# Mutating an antibody Fv against a Thermoanaerobacter XRE-family regulator

The target is an XRE-family transcriptional regulator from Thermoanaerobacter, possibly a single domain of it: MDGFYSDLEAFGEELKNIRKSLGLSQSDVTEQVFISRDTLRKFENGKVIPKQETLDLLSHLYECKSIASSSHSQTRGTVPFI

The starting antibody Fv, with each chain numbered sequentially, is: VH: EVQLQQSGPELVQPGASVKISCKTSGYNFTDFVMHWVKQSHGKSLEWIGGISSLLDKTSYKQSFKDKATLTVDKSSSTAYMELNSLTSEDSAVYYCATKGFAYWGQGTLVTVSA VL: DILLTQSPAILSVSPGERVSFSCRASQSVADDLHWFQQRINGSPRLLIEYATTLVSGIPSRFSGSGSGTDFTLTINSVESEDIADYYCQQWLDDTATFGSGTKLEIK

Structure prediction before any mutation:
Amino acid sequence: MDGFYSDLEAFGEELKNIRKSLGLSQSDVTEQVFISRDTLRKFENGKVIPKQETLDLLSHLYECKSIASSSHSQTRGTVPFI
Amino acid sequence: EVQLQQSGPELVQPGASVKISCKTSGYNFTDFVMHWVKQSHGKSLEWIGGISSLLDKTSYKQSFKDKATLTVDKSSSTAYMELNSLTSEDSAVYYCATKGFAYWGQGTLVTVSA
Amino acid sequence: DILLTQSPAILSVSPGERVSFSCRASQSVADDLHWFQQRINGSPRLLIEYATTLVSGIPSRFSGSGSGTDFTLTINSVESEDIADYYCQQWLDDTATFGSGTKLEIK
């Protein structure tokens, strides 16, 4: 495989893990970020790299949700790719 | 119980603007995007756009980018859509909808006089 | 842009008959295809989400099937209250599109 393929898969898995750690379904994310569930699946499976605008929105969403849960937090509100 | 209550019907002149409200209750306003939909008489539904009050982000169908402006007032749990430069083609019923289109307002009739 | 084509424009059936509504996408939308009912003077009502998932509170006589480009809404035994217009809907990145609609009439 190309040198970035495994990196894309690792990046996608990181996105998925952040979402799941916040207790968010794919639909919770896709409605707020204005993307399809199929598109989010492709991001999380490492098939497509998100545009920077989409990454910024995902980061903003995950930061907002992390702050909302921070009173019980074991994970910080910081998204690694920001 | 989730409720979306829209402002009443509007009769306006060509070239004017109108601002439609959608007041919500029964859920946390920032949990879901508010969508707006147009339905002209005898025509299908057209998605206009949506607004995330959580992210302060809007998305518009390309054909509505210069026609509609979506805003929210979080303190009153109310979404707004302003339509500018009205023509007879803008005469329609306009709906707000939320939670992935699971909940709809009753519609607001806008009539642009010829 | 994705075009959703619904056919036929009008379905006319007798009470108790099985009816199917067709929606075709101009390109694959995977399972991001949803179905709505709109009665005369009513707001649209979500029936089926993600091609096959029946929304809570919708009667079990409604079902959805398909993926990719060809989708079907089925009413297995039509009732008089089912007189309405029916629309399919899909999402693109940051936009949504509704189909042209099919009117259901009861003979």
């Amino acid at each position: 495989m190309d040198g970035f393929y495994s990196d894309l898969e690792a990046f996608g898995e990181e996105l998925k893990n952040i979402r799941k750690s916040l207790g968010l379904s794919q639909s919770d994310v896709t409605e707020q970020v204005f993307i399809s569930r199929d598109t989010l699946r492709k991001f999380e499976n490492g098939k497509v790299i998100p545009k920077q605008e989409t990454l910024d929105l995902l980061s903003h969403l995950y930061e907002c949700k992390s702050i909302a849960s921070s009173s019980h937090s074991q994970t910080r509100g910081t998204v690694p790719f920001i | 119980e989730v409720q979306l209550q829209q402002s009443g019907p509007e009769l306006v002149q060509p070239g004017a603007s109108v601002k439609i409200s959608c007041k919500t209750s029964g859920y946390n306003f920032t949990d879901f995007v508010m969508h707006w939909v147009k339905q002209s008489h005898g025509k299908s539904l057209e998605w206009i756009g949506g607004i995330s009050s959580l992210l302060d982000k809007t998305s518009y169908k390309q054909s509505f980018k210069d026609k509609a402006t979506l805003t929210v007032d979080k303190s009153s749990s109310t979404a707004y859509m302003e339509l500018n430069s009205l023509t007879s083609e803008d005469s329609a019923v306009y709906y707000c909808a939320t939670k992935g289109f699971a909940y709809w307002g009753q519609g607001t009739l806008v009539t642009v006089s010829a | 842009d994705i075009l959703l084509t619904q056919s036929p424009a009008i379905l006319s059936v007798s009470p108790g008959e099985r009816v199917s509504f067709s929606c075709r996408a101009s390109q694959s939308v995977a399972d991001d295809l949803h179905w709505f009912q709109q009665r005369i003077n009513g707001s649209p009502r979500l029936l089926i989400e993600y091609a096959t998932t029946l929304v809570s509170g919708i009667p079990s006589r409604f079902s959805g099937s398909g993926s990719g480009t060809d989708f079907t809404l089925t009413i297995n035994s039509v009732e008089s209250e089912d007189i309405a217009d029916y629309y399919c809907q899909q999402w693109l990145d940051d936009t949504a599109t509704f189909g042209s609609g099919t009117k259901l009439e009861i003979k």

All structures and outcomes here are computed predictions, and none is a laboratory measurement.

1. We model heavy-chain p.Phe32Glu. Predicted verdict: neutral. Heavy-chain Phe32, in CDR-H1, only grazes target Glu31 and Gln32, and the glutamate grazes Gln32 alone. Backbone hydrogen bonds from heavy-chain Thr30 to target Gln32 and from heavy-chain Gly100 to target Glu31 disappear at no evident cost. The ring probably contributes little here. The starting design remains the parent, the best design so far and the one that receives the next mutations.

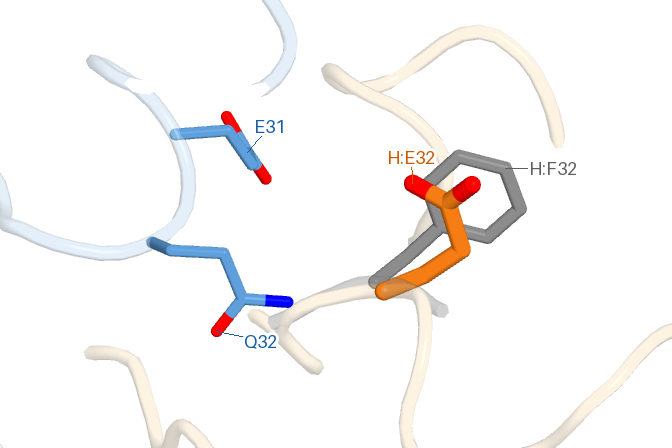
Heavy-chain p.Phe32Glu is shown with target Glu31 and Gln32, with the old side chain gray, the new one orange and target residues blue. Throughout, dashed lines are the polar contacts of just the one model drawn; some don't hold up in repeat predictions, and the text doesn't count them.

2. For the variant with heavy-chain p.Ser52Arg and light-chain p.Asp31Tyr and p.Tyr50Ile, we'd expect binding to be far weaker than the parent's. In the parent, heavy-chain Ser52 hydrogen-bonds to target Gln32, light-chain Asp31 forms salt bridges with target Arg37 and Arg41, and light-chain Tyr50 hydrogen-bonds to target Ser27 while resting against Arg37. The variant cannot be placed reliably on the target, so its contacts are unknown. Disturbing several polar partners together may explain the loss, and the parent stands.

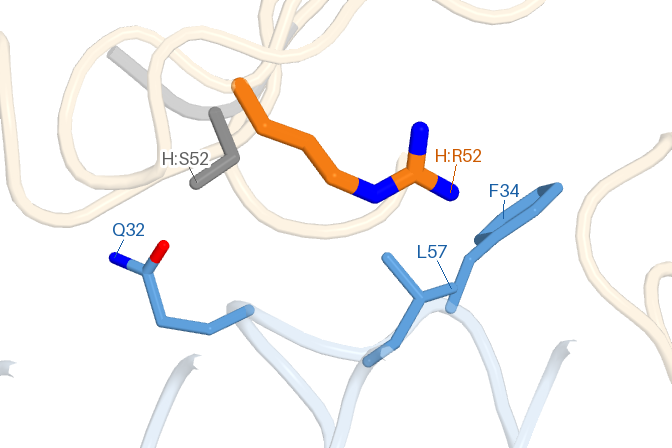
Heavy-chain p.Ser52Arg is shown with target Gln32, Phe34 and Leu57.

3. The variant with heavy-chain p.Lys57Trp and light-chain p.Tyr50Asp is predicted to be a far worse binder than the parent. Heavy-chain Lys57, in CDR-H2, lies against target Phe34 and Leu57, where tryptophan may be too bulky. In CDR-L2, aspartate removes the ring that met target Arg37. With no trustworthy model of this complex, neither explanation can be checked, and both mutations are dropped.

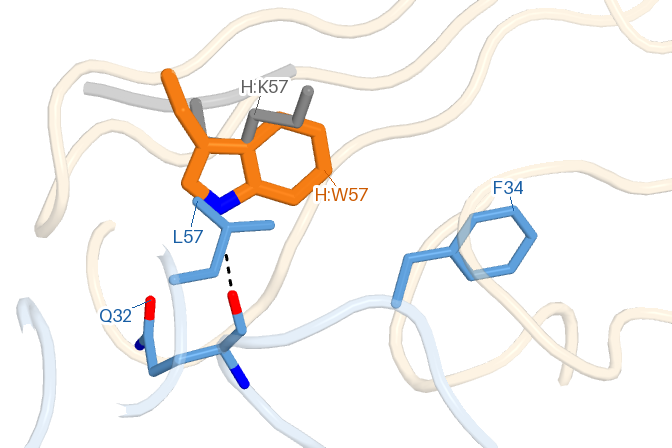
Heavy-chain p.Lys57Trp is shown with target Gln32, Phe34 and Leu57.

4. The light-chain p.Asp93Asn variant is set against the parent, and its predicted binding is about the same. Light-chain Asp93, in CDR-L3, only brushes target Ser36, and asparagine makes no lasting contact. The charge seems to matter little in this parent, which is kept.

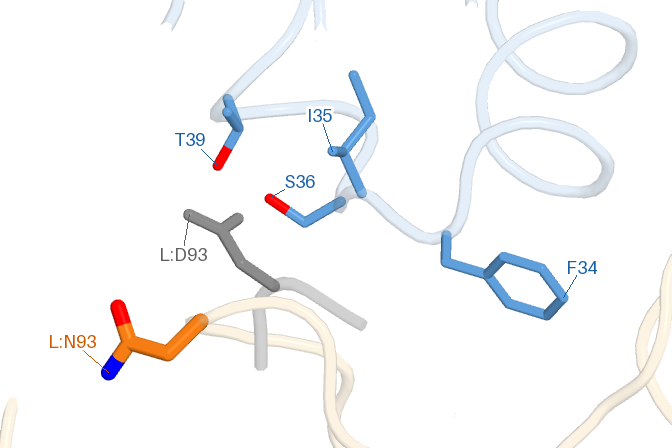
Light-chain p.Asp93Asn is shown with target Phe34, Ile35, Ser36 and Thr39.

5. Introduce heavy-chain p.Lys57Tyr and you get an improvement in predicted binding. Tyrosine keeps the contacts with target Phe34 and Leu57 and adds a hydrogen bond to target Glu53. A moderately sized ring bearing a polar group plausibly suits this hydrophobic patch with its charged edge. Heavy-chain Phe32 now packs against target Glu31 in place of heavy-chain Val33, while heavy-chain Gly100 and light-chain Tyr50 lose their hydrogen bonds to the target. This variant becomes the parent.

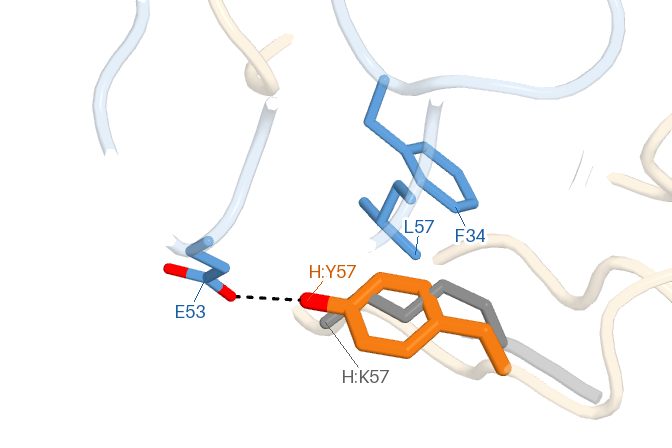
Heavy-chain p.Lys57Tyr is shown with target Phe34, Glu53 and Leu57.

6. Heavy-chain p.Tyr57Phe with light-chain p.Tyr50Ser seems to diminish predicted affinity. Phenylalanine still meets target Phe34 and Leu57 but has no hydroxyl for Glu53. The serine trades packing against target Arg37 for a hydrogen bond to it. Light-chain Asp31 also loses its salt bridge to that arginine, and light-chain Asp93 and Asp94 lose contacts with target Thr39 and Phe34, respectively. Either mutation could be responsible, and neither is kept.

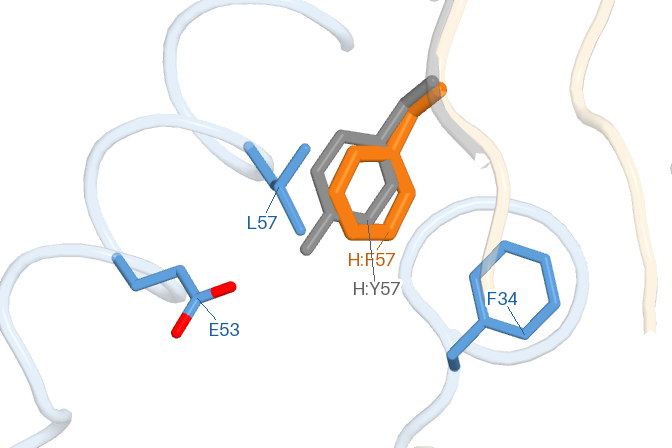
Heavy-chain p.Tyr57Phe is shown with target Phe34, Glu53 and Leu57.

7. We model light-chain p.Tyr50Glu, p.Leu92Gly and p.Asp94Asn. Predicted verdict: gain. The glutamate preserves packing against target Arg37 and adds a salt bridge to it. The glycine, like the leucine before it, scarcely reaches the target, and the asparagine keeps a backbone-to-backbone hydrogen bond with target Phe34 while giving up packing there. Light-chain Asp93 gains contact with target Ile35 and a hydrogen bond to the backbone of target Ser36, and light-chain Asp31 regains its bridge to target Arg41. Better charge pairing and a more pliable CDR-L3 may both help, though their effects cannot be separated. All three mutations pass into the new parent.

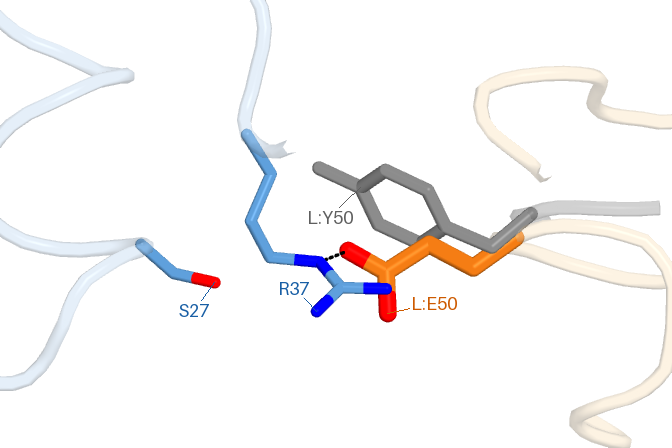
Light-chain p.Tyr50Glu is shown with target Ser27 and Arg37.

8. For heavy-chain p.Leu54Thr with light-chain p.Ala30Thr, we'd expect binding on par with the parent's. Heavy-chain Thr54 still touches target Cys64 and hydrogen-bonds to target Gln32, against which leucine packed. Light-chain Thr30 exchanges contact with target Asp38 for a hydrogen bond to target Arg41. Other contacts come and go, so the trades may simply cancel. The parent is unchanged.

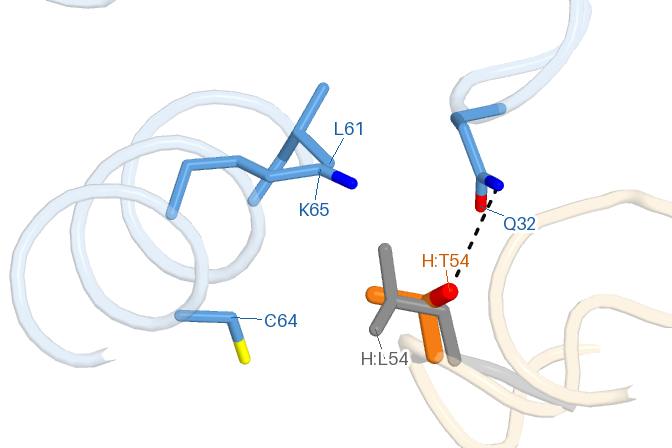
Heavy-chain p.Leu54Thr is shown with target Gln32, Leu61, Cys64 and Lys65.

9. The light-chain p.Asn94Ser variant is predicted to be a worse binder than the parent. The backbone hydrogen bond to target Phe34 survives, but neighboring light-chain Asp93 stops packing against target Ile35 and Thr39. Since this mutation comes alone, the loss belongs to it, and asparagine may help by holding the loop in shape. Light-chain Asn94 stays.

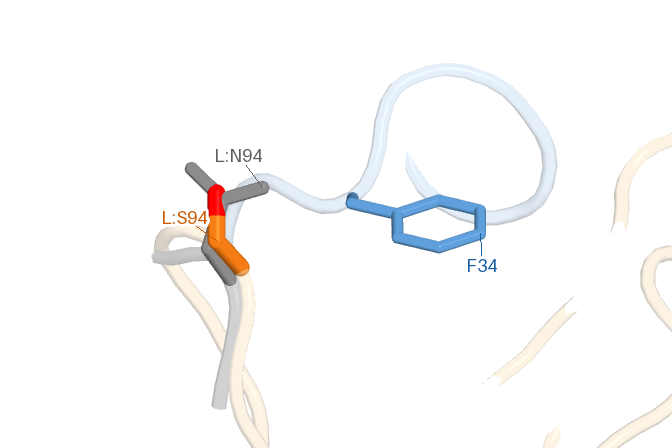
Light-chain p.Asn94Ser is shown with target Phe34.

10. The heavy-chain p.Ser59Gly variant is compared with the parent, and its computed binding is indistinguishable. Serine rests against target Phe34, which glycine hardly reaches. Light-chain Asp93 loses contact with target Ile35 but gains a hydrogen bond to target Ser36, and heavy-chain Gly100 regains its bond to target Glu31. The serine contact appears modest or easily offset, and the parent is retained.

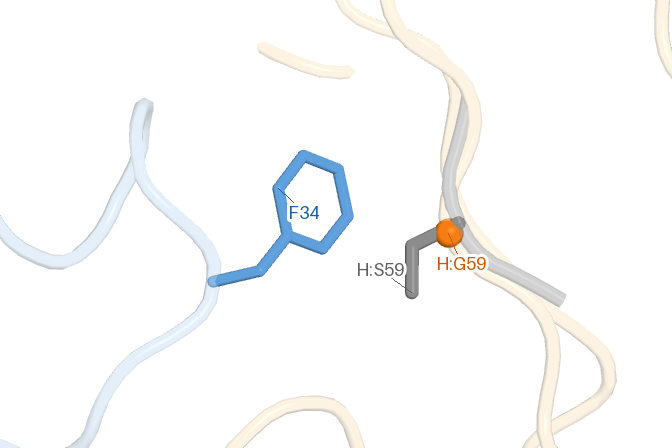
Heavy-chain p.Ser59Gly is shown with target Phe34.

11. Introduce heavy-chain p.Thr30Gln and p.Phe32Gln with light-chain p.Asn94Met, and you get a steep decline in predicted binding. Heavy-chain position 30 loses its backbone hydrogen bond to target Gln32, and heavy-chain position 32 its packing against target Glu31. Methionine keeps the backbone bond to target Phe34 and adds packing, but light-chain Asp93 loses contact with target Ile35 and its hydrogen bonds to target Ser36 and Thr39. Loosening both CDR-H1 and CDR-L3 may explain the size of the drop. The variant is discarded.

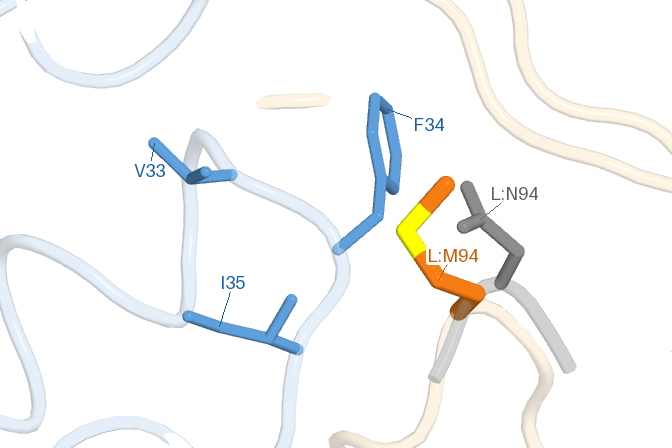
Light-chain p.Asn94Met is shown with target Val33, Phe34 and Ile35.

12. Heavy-chain p.Val33Arg with light-chain p.Asp93Tyr and p.Asn94Leu appears to lower modelled affinity. Arginine keeps valine's packing against target Glu31, Gln32 and Phe34 and adds a hydrogen bond to the Gln32 backbone. Leucine adds packing against target Phe34 and Glu53. Tyrosine, however, leaves aspartate's partners, target Ile35, Ser36 and Thr39, for Phe43, Lys51 and Thr54. Heavy-chain Tyr57 and Ser59 also lose target Phe34, and light-chain Asp31 loses its bridge to target Arg37. The new contacts apparently fail to replace the old ones, so the parent stands.

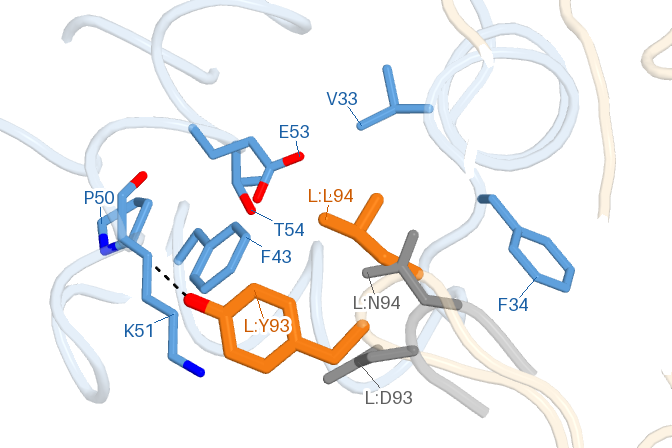
Light-chain p.Asp93Tyr and p.Asn94Leu are shown with target residues including Phe34, Phe43, Lys51, Glu53 and Thr54.

13. We model heavy-chain p.Phe32Tyr and p.Tyr57Lys with light-chain p.Ala96Ile. Predicted verdict: loss. Either ring at heavy-chain position 32 meets target Glu31, and neither residue at light-chain position 96 contacts the target consistently. The restored lysine keeps target Leu57 but loses Phe34 and Glu53, while light-chain Asp93 loses target Ile35. Given variant 5, the return to lysine is the likeliest cause, though it is not isolated here. Nothing is carried forward.

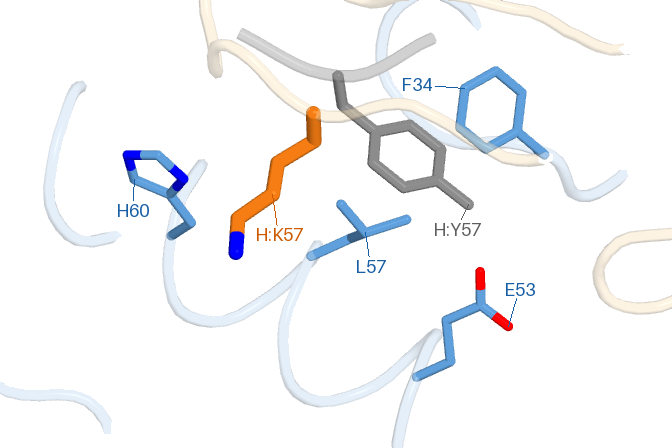
Heavy-chain p.Tyr57Lys is shown with target Phe34, Glu53, Leu57 and His60.

14. For heavy-chain p.Ser59Glu with light-chain p.Glu50Asp and p.Gly92Arg, we'd expect weaker binding than the parent's. Heavy-chain Glu59 still meets target Phe34, and light-chain Asp50 keeps both packing and salt bridge with target Arg37. Light-chain Arg92, however, puts a positive charge near target Lys42. Repulsion is a plausible contributor, alongside lost contacts with target Gln32, Ile35 and Asp38. The parent is kept.

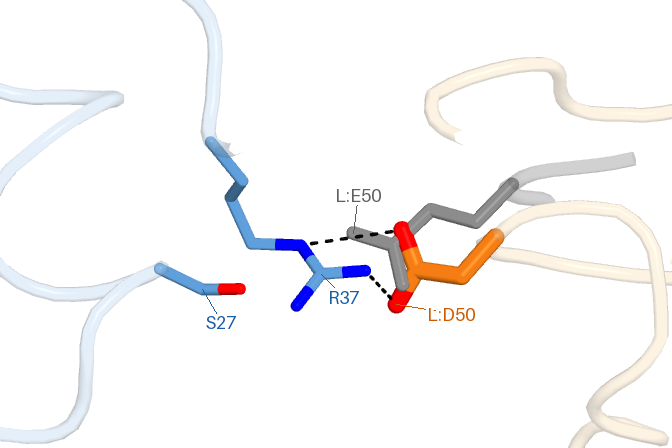
Light-chain p.Glu50Asp is shown with target Ser27 and Arg37.

15. The variant with heavy-chain p.Tyr57His and light-chain p.Asp31Asn is predicted to be a better binder than the parent. Histidine, another polar ring, packs against target Phe34 and Leu57 without the hydrogen bond to Glu53, so that bond appears dispensable. Asparagine replaces the salt bridges to target Arg37 and Arg41 with a hydrogen bond to Arg37. Light-chain Asp32 gains packing against that arginine and light-chain Asp93 a hydrogen bond to target Ser36, while contacts with target Asp38 and a backbone bond to target Gln32 disappear. These exchanges do not clearly explain the gain or assign it to either mutation. Both are carried forward.

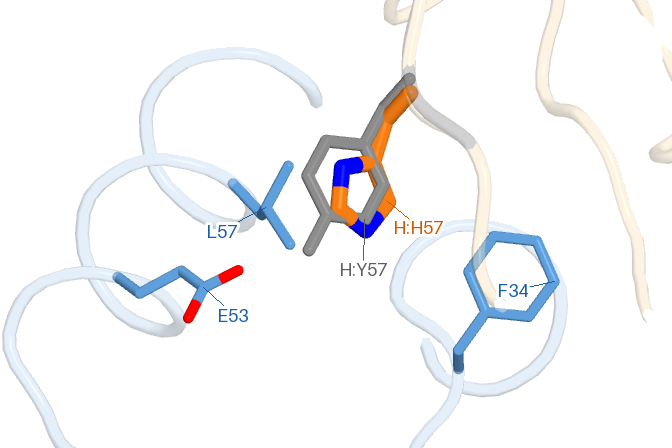
Heavy-chain p.Tyr57His is shown with target Phe34, Glu53 and Leu57.

16. The variant with heavy-chain p.Ser52Gln and light-chain p.Asp93Arg is set against the parent, and its predicted binding is far inferior. Glutamine still hydrogen-bonds to target Gln32, now at its backbone. Arginine forfeits aspartate's hydrogen bonds to target Ser36 and Thr39 and brings a positive charge close to target Lys51. CDR-H1 contacts also shift: heavy-chain Asp31 exchanges its bond to target Gln32 for a salt bridge with target Lys65, and heavy-chain Val33 lets go of target Glu31. Lost hydrogen bonds, repulsion and added bulk could all contribute. Both mutations are dropped.

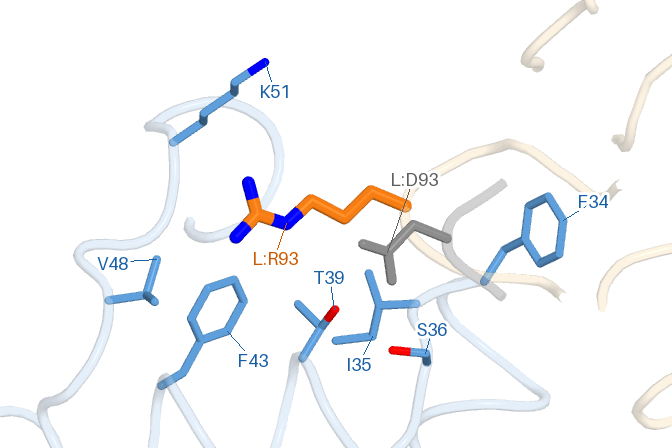
Light-chain p.Asp93Arg is shown with target residues including Ile35, Ser36, Thr39 and Lys51.

The best design overall is variant 15, which has a confidently modelled interface and is predicted to bind far better than the start. It carries heavy-chain p.Lys57His and light-chain p.Asp31Asn, p.Tyr50Glu, p.Leu92Gly and p.Asp94Asn.

Its sequence is: VH: EVQLQQSGPELVQPGASVKISCKTSGYNFTDFVMHWVKQSHGKSLEWIGGISSLLDHTSYKQSFKDKATLTVDKSSSTAYMELNSLTSEDSAVYYCATKGFAYWGQGTLVTVSA VL: DILLTQSPAILSVSPGERVSFSCRASQSVANDLHWFQQRINGSPRLLIEEATTLVSGIPSRFSGSGSGTDFTLTINSVESEDIADYYCQQWGDNTATFGSGTKLEIK

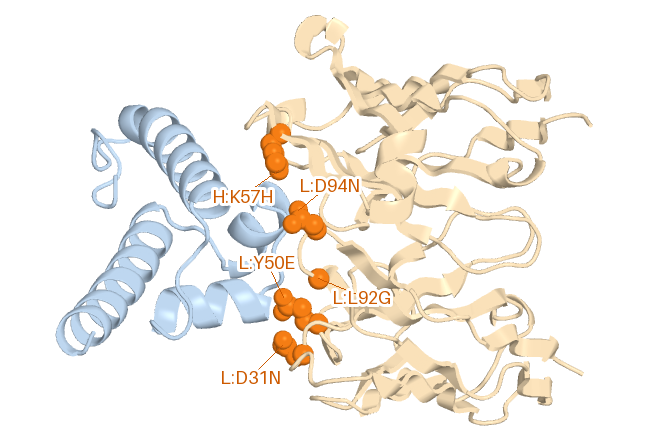
The whole final complex is shown with the target pale blue, the binder pale orange and side chains that differ from the start as orange spheres.

On the heavy chain, the predictions favor covering the target's hydrophobic Phe34 and Leu57 with a moderately sized polar ring, histidine or tyrosine, at position 57. Heavy-chain Val33, Trp47 and Ser59 also surround target Phe34. Heavy-chain Leu54 and Leu55 extend the packing toward target His60, Leu61 and Cys64, while small, polar heavy-chain Ser52 hydrogen-bonds to target Gln32 and the CDR-H1 backbone holds target Glu31 and Gln32.

On the light chain, they favor acidic and polar partners for target Arg37, supplied by light-chain Glu50, Asp32 and Asn31. They also favor light-chain Gly92, Asp93 and Asn94 together, with the aspartate hydrogen-bonding to target Ser36 and Thr39 and the asparagine's backbone pairing with that of target Phe34.

The predictions disfavor lysine at heavy-chain position 57 and serine at light-chain position 94. Less certainly, because these mutations came with others, they disfavor arginine at light-chain positions 92 and 93 near the target's lysines, large side chains at heavy-chain position 52, and hydrophobic replacements for light-chain Asn94.